Student: The target is a helix-turn-helix domain-containing protein from Rhodococcus: MSADPWPWPADTQLDRARRIAQSYREALLELDAARCMQLDDRARSLGQPWVVPELLTIDHDTVMNATDLAVELHIPAATIRGWAHRGELPKIPMIRGVGYRFGDVLELMAARRRSRIGRRN

The starting binder is this nanobody: EVQLVESGGGLVQAGGSLRLFCAASGFNVGLTQMAWLRQAPGKRREWVALIGYNGRINYADSVKDRFTISRDNAKNTVSLQMNSLKPEDTAIYFCARVKYLEPDLWGQGTQVTVSS

A model of the two together, with the target as the first chain:
Amino acid sequence: MSADPWPWPADTQLDRARRIAQSYREALLELDAARCMQLDDRARSLGQPWVVPELLTIDHDTVMNATDLAVELHIPAATIRGWAHRGELPKIPMIRGVGYRFGDVLELMAARRRSRIGRRN
Amino acid sequence: EVQLVESGGGLVQAGGSLRLFCAASGFNVGLTQMAWLRQAPGKRREWVALIGYNGRINYADSVKDRFTISRDNAKNTVSLQMNSLKPEDTAIYFCARVKYLEPDLWGQGTQVTVSS
């Protein structure tokens, strides 16, 4: 193997910089959460949402179709549509078809979890 | 209390497949970086796969195209699909949370044994 001490071999130099920045963010979050949130907001406003975990970059009031939700949540679109068909997930009209509130999908997923593992915000 | 529990290990013949699971409690896997590492007898623990903060995935060269890491935020689990297994994949596999560029929480490990 290479003498390169970096543990993730497919990372580009930009990827390395991003992971390092995220480690500083992790420390800041523990030391001063208010300042961390302030910087997160600024980074997002400057088009740099990558600094925040993917799950936290989507506003819970955002309405998305089943296909986009499937990409973001890593679940089949058919599963989301099935929940809606059975009345478990409110449908929200969109200009093109039906959408679902991101927060509603997260809440339903948490409610269906068998192990009670995870956190509520 | 914060903990990781691996499962899905076992004995499998070369060329076979196995899926490992890692259940997290006390934190959200979707808010952290998560990884699989492995340790073969007499060897140092090595990185296998990483799923990062922004969803970027990275694999060790030795498992690339055969293993797939995934995260299930609803179940609060991380999985490792292992295909085309080889005897050299034999190891104890550990799920880990990664903070500050290093593992800060480990599971107990699950044994994977690949017979020739």

Tutor: Every structure and outcome here is a computational prediction, judged at the interface rather than measured.

Student: How does the first design, G30K/Y53V, fare?

Tutor: It ranks lower than the starting nanobody, which remains the template for further swaps. In the template, Y53 in CDR2 rests against the target's Q22, E26 and P53 and shares a backbone hydrogen bond with target E54. G30 in CDR1 only grazes target P53 and L55. The variant cannot be placed reliably. Valine probably covers too little of the surface under the tyrosine ring, but the lysine may also contribute.

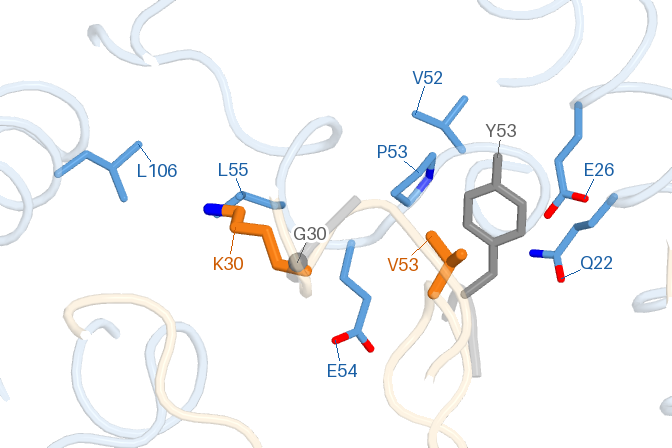
G30K/Y53V near target Q22, E26, P53 and L55, with old side chains in gray, new ones in orange and target residues in blue. Only one of the repeated predictions is pictured each time, with dashes for its possible hydrogen bonds; the description keeps to bonds found in a majority of the models.

Student: What about Y59L/L101H?

Tutor: That pair is predicted to diminish binding. The binder's Y59 has no lasting contact with the target, but L101 in CDR3 nestles among target W6, W8, R19 and S23. No convincing binding arrangement emerges for the variant. A polar histidine may suit those two tryptophans less well than leucine does, though the swap at 59 could matter indirectly.

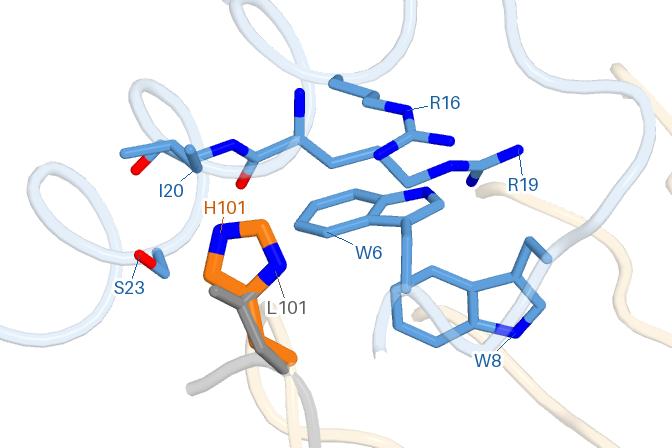
L101H among target W6, W8, R19 and S23.

Student: What does N28T/R56N do?

Tutor: It is predicted to be beneficial and becomes the template. The binder's N28 has no steady partner, whereas T28 hydrogen-bonds to the backbone of target L73. In CDR2, R56 forms a salt bridge with target D15 but also lies near the positively charged target R19. N56 hydrogen-bonds to D15 instead, plausibly keeping a partner while shedding the repulsion. Either swap could account for the gain.

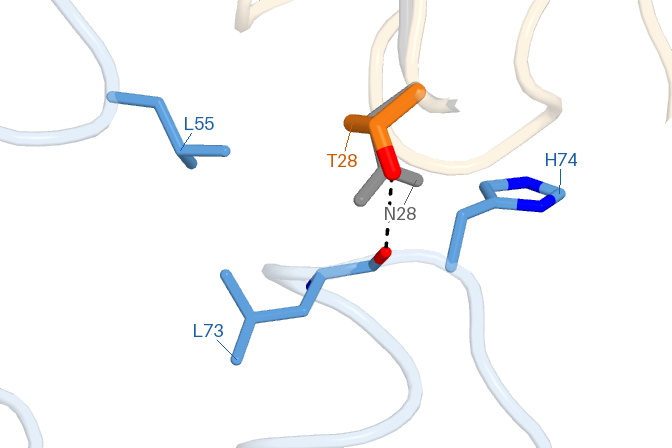
N28T beside target L55, L73 and H74.

Student: And L31I/Y100R?

Tutor: This design ranks far lower. The binder's L31 sits on a hydrophobic patch of target P53, L55 and L56. Its Y100 lies against target E26 and A27, hydrogen-bonding to E26 through its backbone and also to E30. Arginine might look attractive beside two glutamates, yet the variant has no dependable pose. Losing the ring, reshaping the leucine or both may spoil the fit.

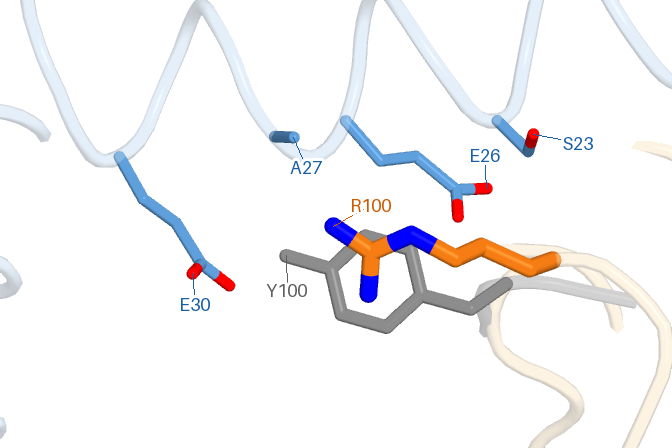
Y100R next to target S23, E26, A27 and E30.

Student: How about E102R on its own?

Tutor: The swap is predicted to boost binding, so it joins the template. Neither glutamate nor arginine at this CDR3 position touches the target consistently, so contacts don't explain the result. One possibility is a longer-range charge effect, since the same loop faces the target's acidic E26 and E30.

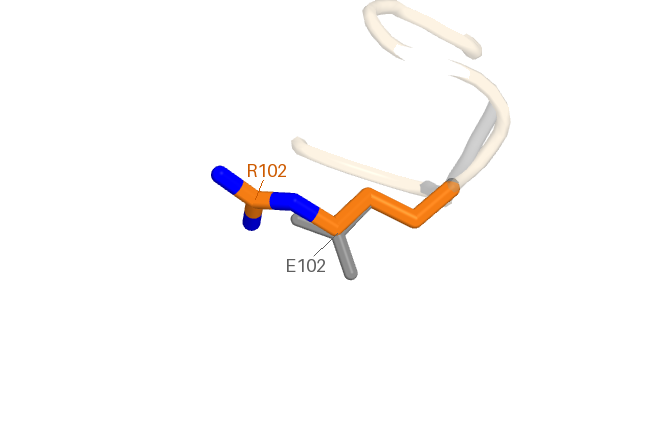
E102R on the binder, with no target residue close enough to be drawn.

Student: What happens with G55H?

Tutor: It is predicted to be deleterious. The binder's G55 just brushes target E54, and histidine makes a hydrogen bond to that residue. Binder Y53 also gains a hydrogen bond to target E26, and binder N58 settles against target W8. However, Y53 loses its backbone bond to E54. That pairing may be worth more than the additions, and glycine's flexibility may help the loop make it.

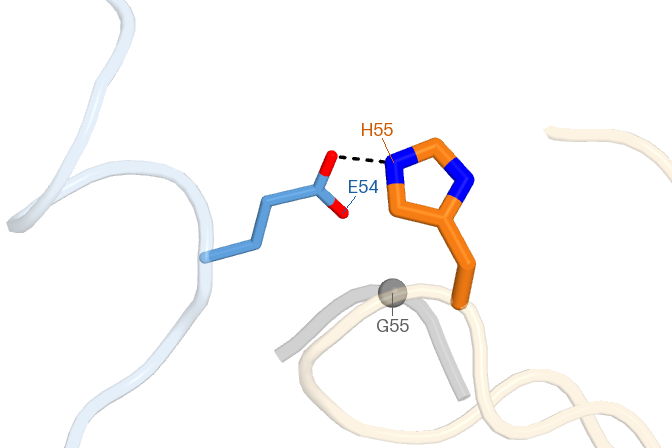
G55H beside target E54.

Student: Where does L31K/Y53G land?

Tutor: Far lower in the ranking, with no trustworthy placement on the target. In this template, L31 touches target P53, L55, L56, M64, D68 and E72. Binder Y53 covers target Q22, E26 and V51 through P53, with hydrogen bonds to the backbones of V51 and E54. Lysine brings a charge to a partly greasy patch and glycine removes the ring altogether, so two neighboring anchors probably suffer at once.

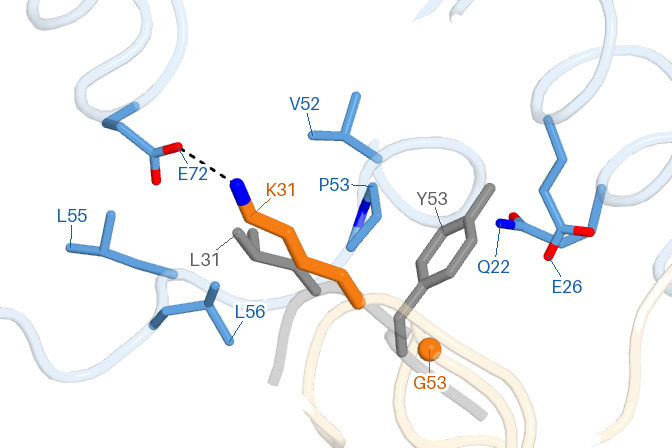
L31K/Y53G with target Q22, E26, P53, L55, L56 and E72.

Student: What is the prediction for Q33D/Y100L?

Tutor: Binding is predicted to diminish sharply. The template's Q33 hydrogen-bonds to target Q22, while Y100 engages target E26, A27 and E30. The variant's position is too uncertain to read new contacts from. Leucine lacks tyrosine's hydroxyl, and aspartate adds negative charge near an acidic stretch of helix, so either could be responsible.

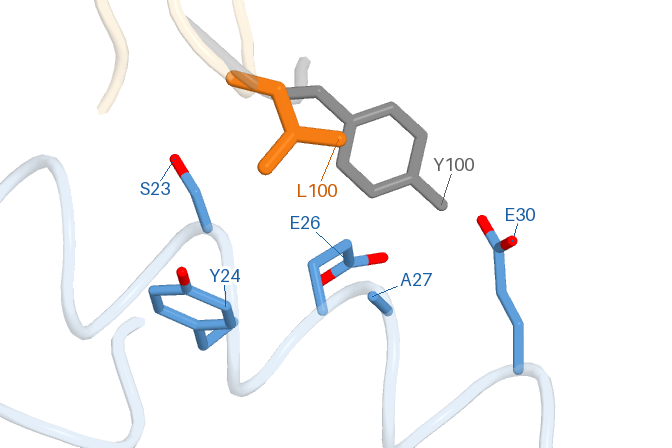
Y100L against target S23, E26, A27 and E30.

Student: And the single swap Q33L?

Tutor: It ranks lower than the template. The hydrogen bond to target Q22 disappears, and leucine makes only glancing contact with target R19 and E26. This suggests that a polar partner serves better here than a hydrophobic side chain with little to lean on.

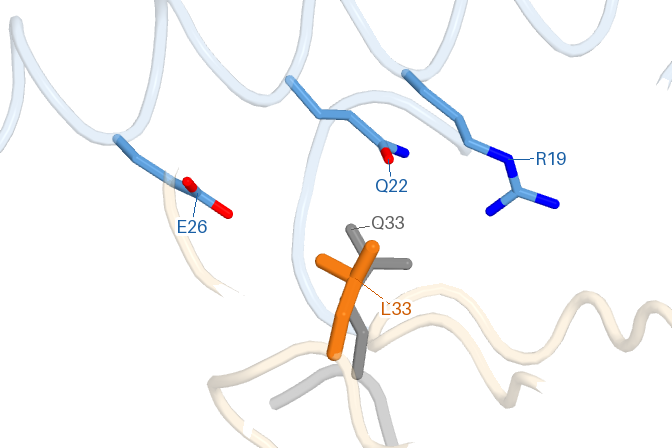
Q33L near target R19, Q22 and E26.

Student: What does Y53L do by itself?

Tutor: It is predicted to be strongly deleterious. Leucine keeps the backbone bond with target E54 and still touches target Q22 and P53. It gives up the packing against target E26, V51 and V52, along with the hydrogen bond to V51's backbone. Binder N58 gains contact with target W8, evidently too little to compensate. Since the backbone pairing survives, the loss points to the tyrosine side chain itself, with its broad ring and hydroxyl.

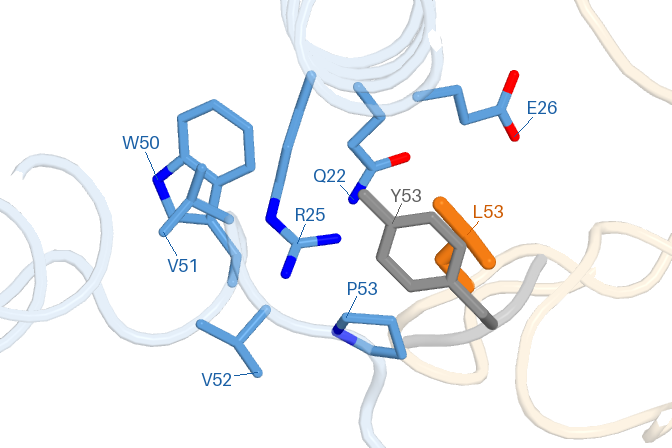
Y53L among target Q22, E26, V51, V52 and P53.

Student: How does G30R/N54G compare?

Tutor: It ranks much lower. The new R30 forms a salt bridge with target E72, but G54 loses the contact that asparagine has with target W50, and the whole binder shifts. Its Y53 and K99 pick up contacts with target E26, while its L31 leaves target P53 and L56 and its L50 leaves target R19. The salt bridge appears to be a poor trade for that much packing, though which swap drives the shift is unclear.

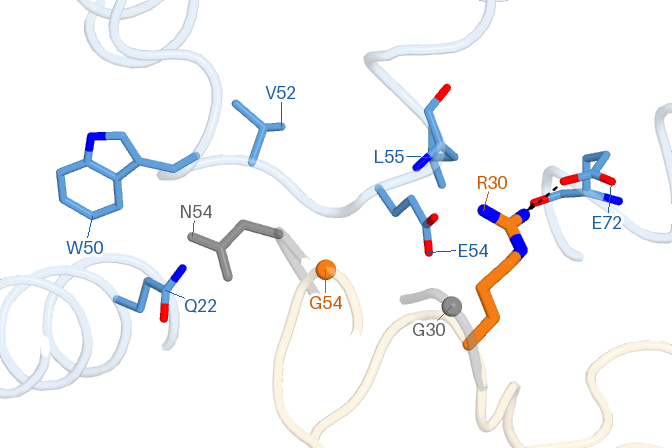
G30R/N54G with target Q22, W50, L55 and E72.

Student: What comes of L101N?

Tutor: This swap is predicted to diminish binding greatly. Leucine fills the space between target W6, W8, R19 and S23, and with asparagine no reliable complex emerges. The two side chains are similar in size, so the likely cause is polarity: an amide is costly to bury against tryptophan rings.

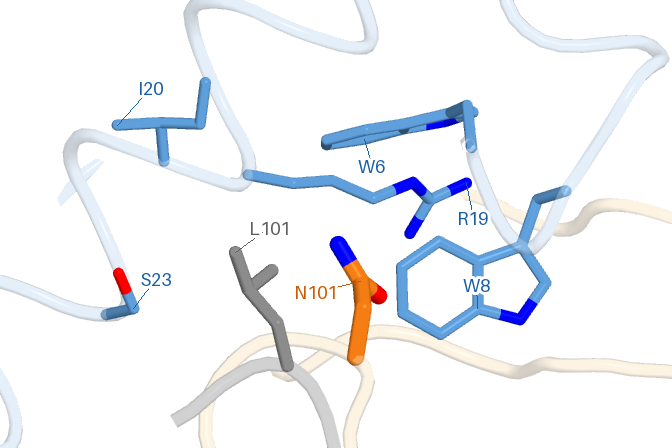
L101N among target W6, W8, R19 and S23.

Student: And G55N/Y100V?

Tutor: Together they are predicted to be highly deleterious, and the binder's placement becomes uncertain. Valine is short and cannot reproduce the tyrosine's hydrogen bond to target E30. Replacing the binder's G55, at the edge of target E54, may also strain CDR2. The two effects can't be separated.

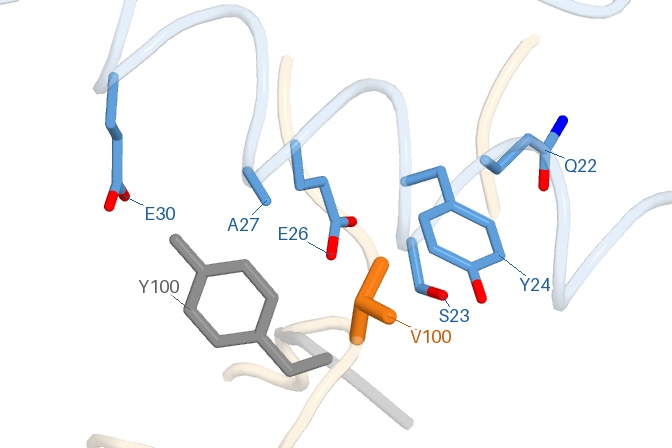
Y100V beside target S23, E26, A27 and E30.

Student: What about N54D/I57L?

Tutor: This design ranks higher and becomes the template. The binder's D54 keeps asparagine's contact with target W50 and adds a hydrogen bond to target Q22, for which a carboxylate is a good acceptor. Nearby, binder N56 gains a hydrogen bond to target R19, and binder N58 rests against target W8. Position 57 has no steady target contact before or after, but leucine could help seat the loop, so the credit belongs to the pair.

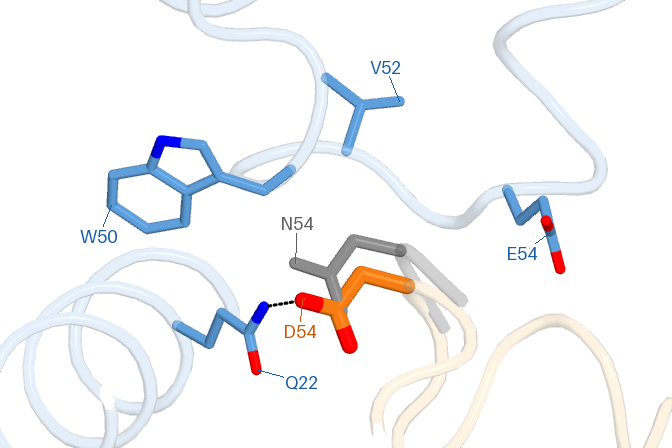
N54D near target Q22, W50, V52 and E54.

Student: How does G55S/L101I turn out?

Tutor: It ranks far lower, without a credible pose. Isoleucine is as hydrophobic as leucine but branches closer to the backbone, which may fit poorly against target W6 and W8. Serine also takes away glycine's freedom beside target E54, so the drop can't be pinned on isoleucine alone.

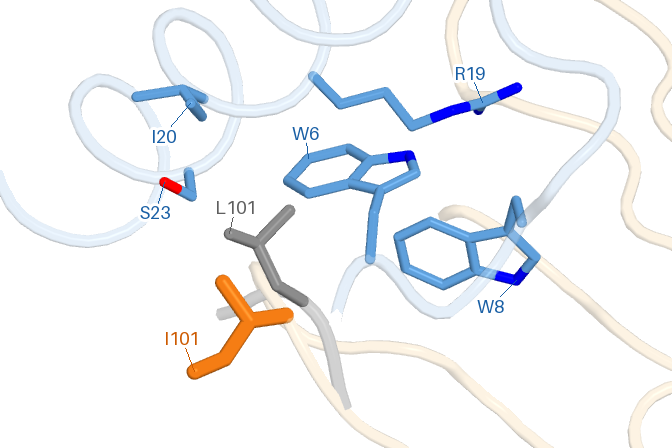
L101I among target W6, W8, R19 and S23.

Student: What is the outcome of L31I/Y53W?

Tutor: They are predicted to diminish binding severely. The template's L31 lies against target P53, L55, L56 and E72, and its Y53 fits between target Q22 and V51 through P53. The variant yields no contacts worth trusting. Tryptophan is aromatic but bulkier, and it lacks the hydroxyl that presumably bonds to V51's backbone. Isoleucine may disturb the adjoining patch too.

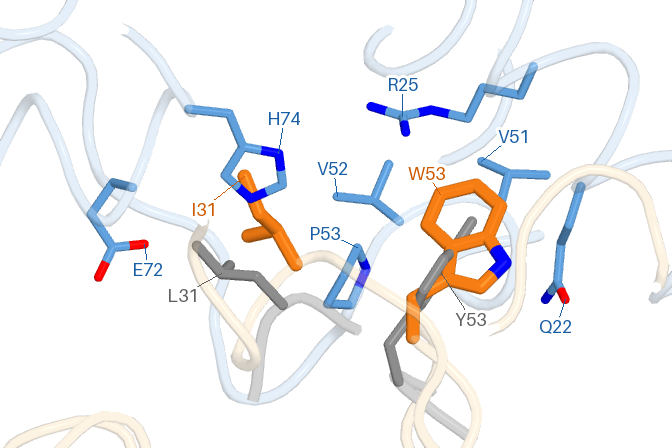
L31I/Y53W with target Q22, V51, V52, P53 and E72.

Student: And L50Y/Y100D?

Tutor: That design ranks lower. The binder's Y50 keeps leucine's contacts with target W8 and R19 and adds a hydrogen bond to R19, while binder N56 loses its own bond to that arginine. Binder Y53 gains contact with target E26. D100, however, only skims target S23, giving up the tyrosine's hold on E26, A27 and E30. That loss probably dominates, and the effect of L50Y alone is unknown.

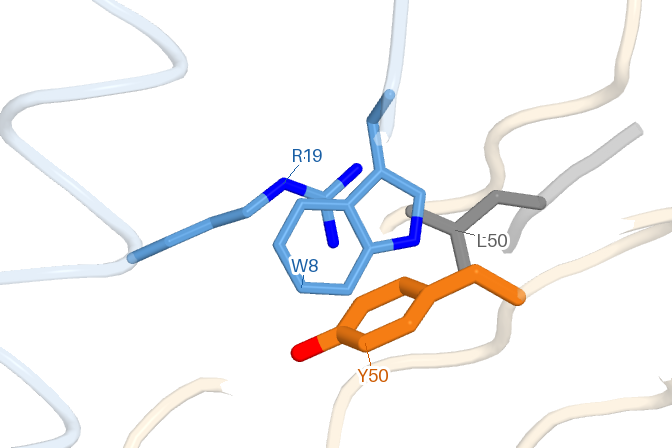
L50Y beside target W8 and R19.

Student: Which design is best overall?

Tutor: The one carrying N28T/N54D/R56N/I57L/E102R. It ranks far higher than the start, and its interface is predicted with moderate confidence. Its sequence is: EVQLVESGGGLVQAGGSLRLFCAASGFTVGLTQMAWLRQAPGKRREWVALIGYDGNLNYADSVKDRFTISRDNAKNTVSLQMNSLKPEDTAIYFCARVKYLRPDLWGQGTQVTVSS

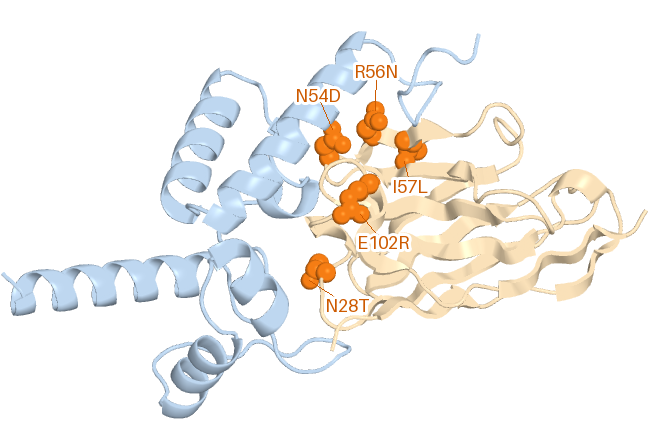
The final complex, with the target in pale blue, the binder in pale orange and the side chains that differ from the start as orange spheres.

Student: So what does this target want from a binder?

Tutor: The predictions favor tyrosine at binder position 53, against target Q22 and V51 through P53, and leucine at 101, against target W6 and W8. Single swaps support both. They also favor keeping binder Y100 by target E26 and E30, and binder L31 on target P53, L55 and L56, although those two change only in paired swaps. The binder's W47, L50 and N58 also surround target W8, and its K99 and R71 form salt bridges with target E30 and E54, respectively, but their individual worth is untested.

Around that core, the predictions favor modest polar side chains: binder Q33 and D54 toward target Q22, and a neutral N56 beside target R19. They prefer glycine to histidine at binder position 55, and arginine to glutamate at 102. They disfavor shrinking or reshaping the anchors, putting polar groups against the target's tryptophan pair, and gaining a hydrogen bond or salt bridge at the cost of existing packing or backbone pairing.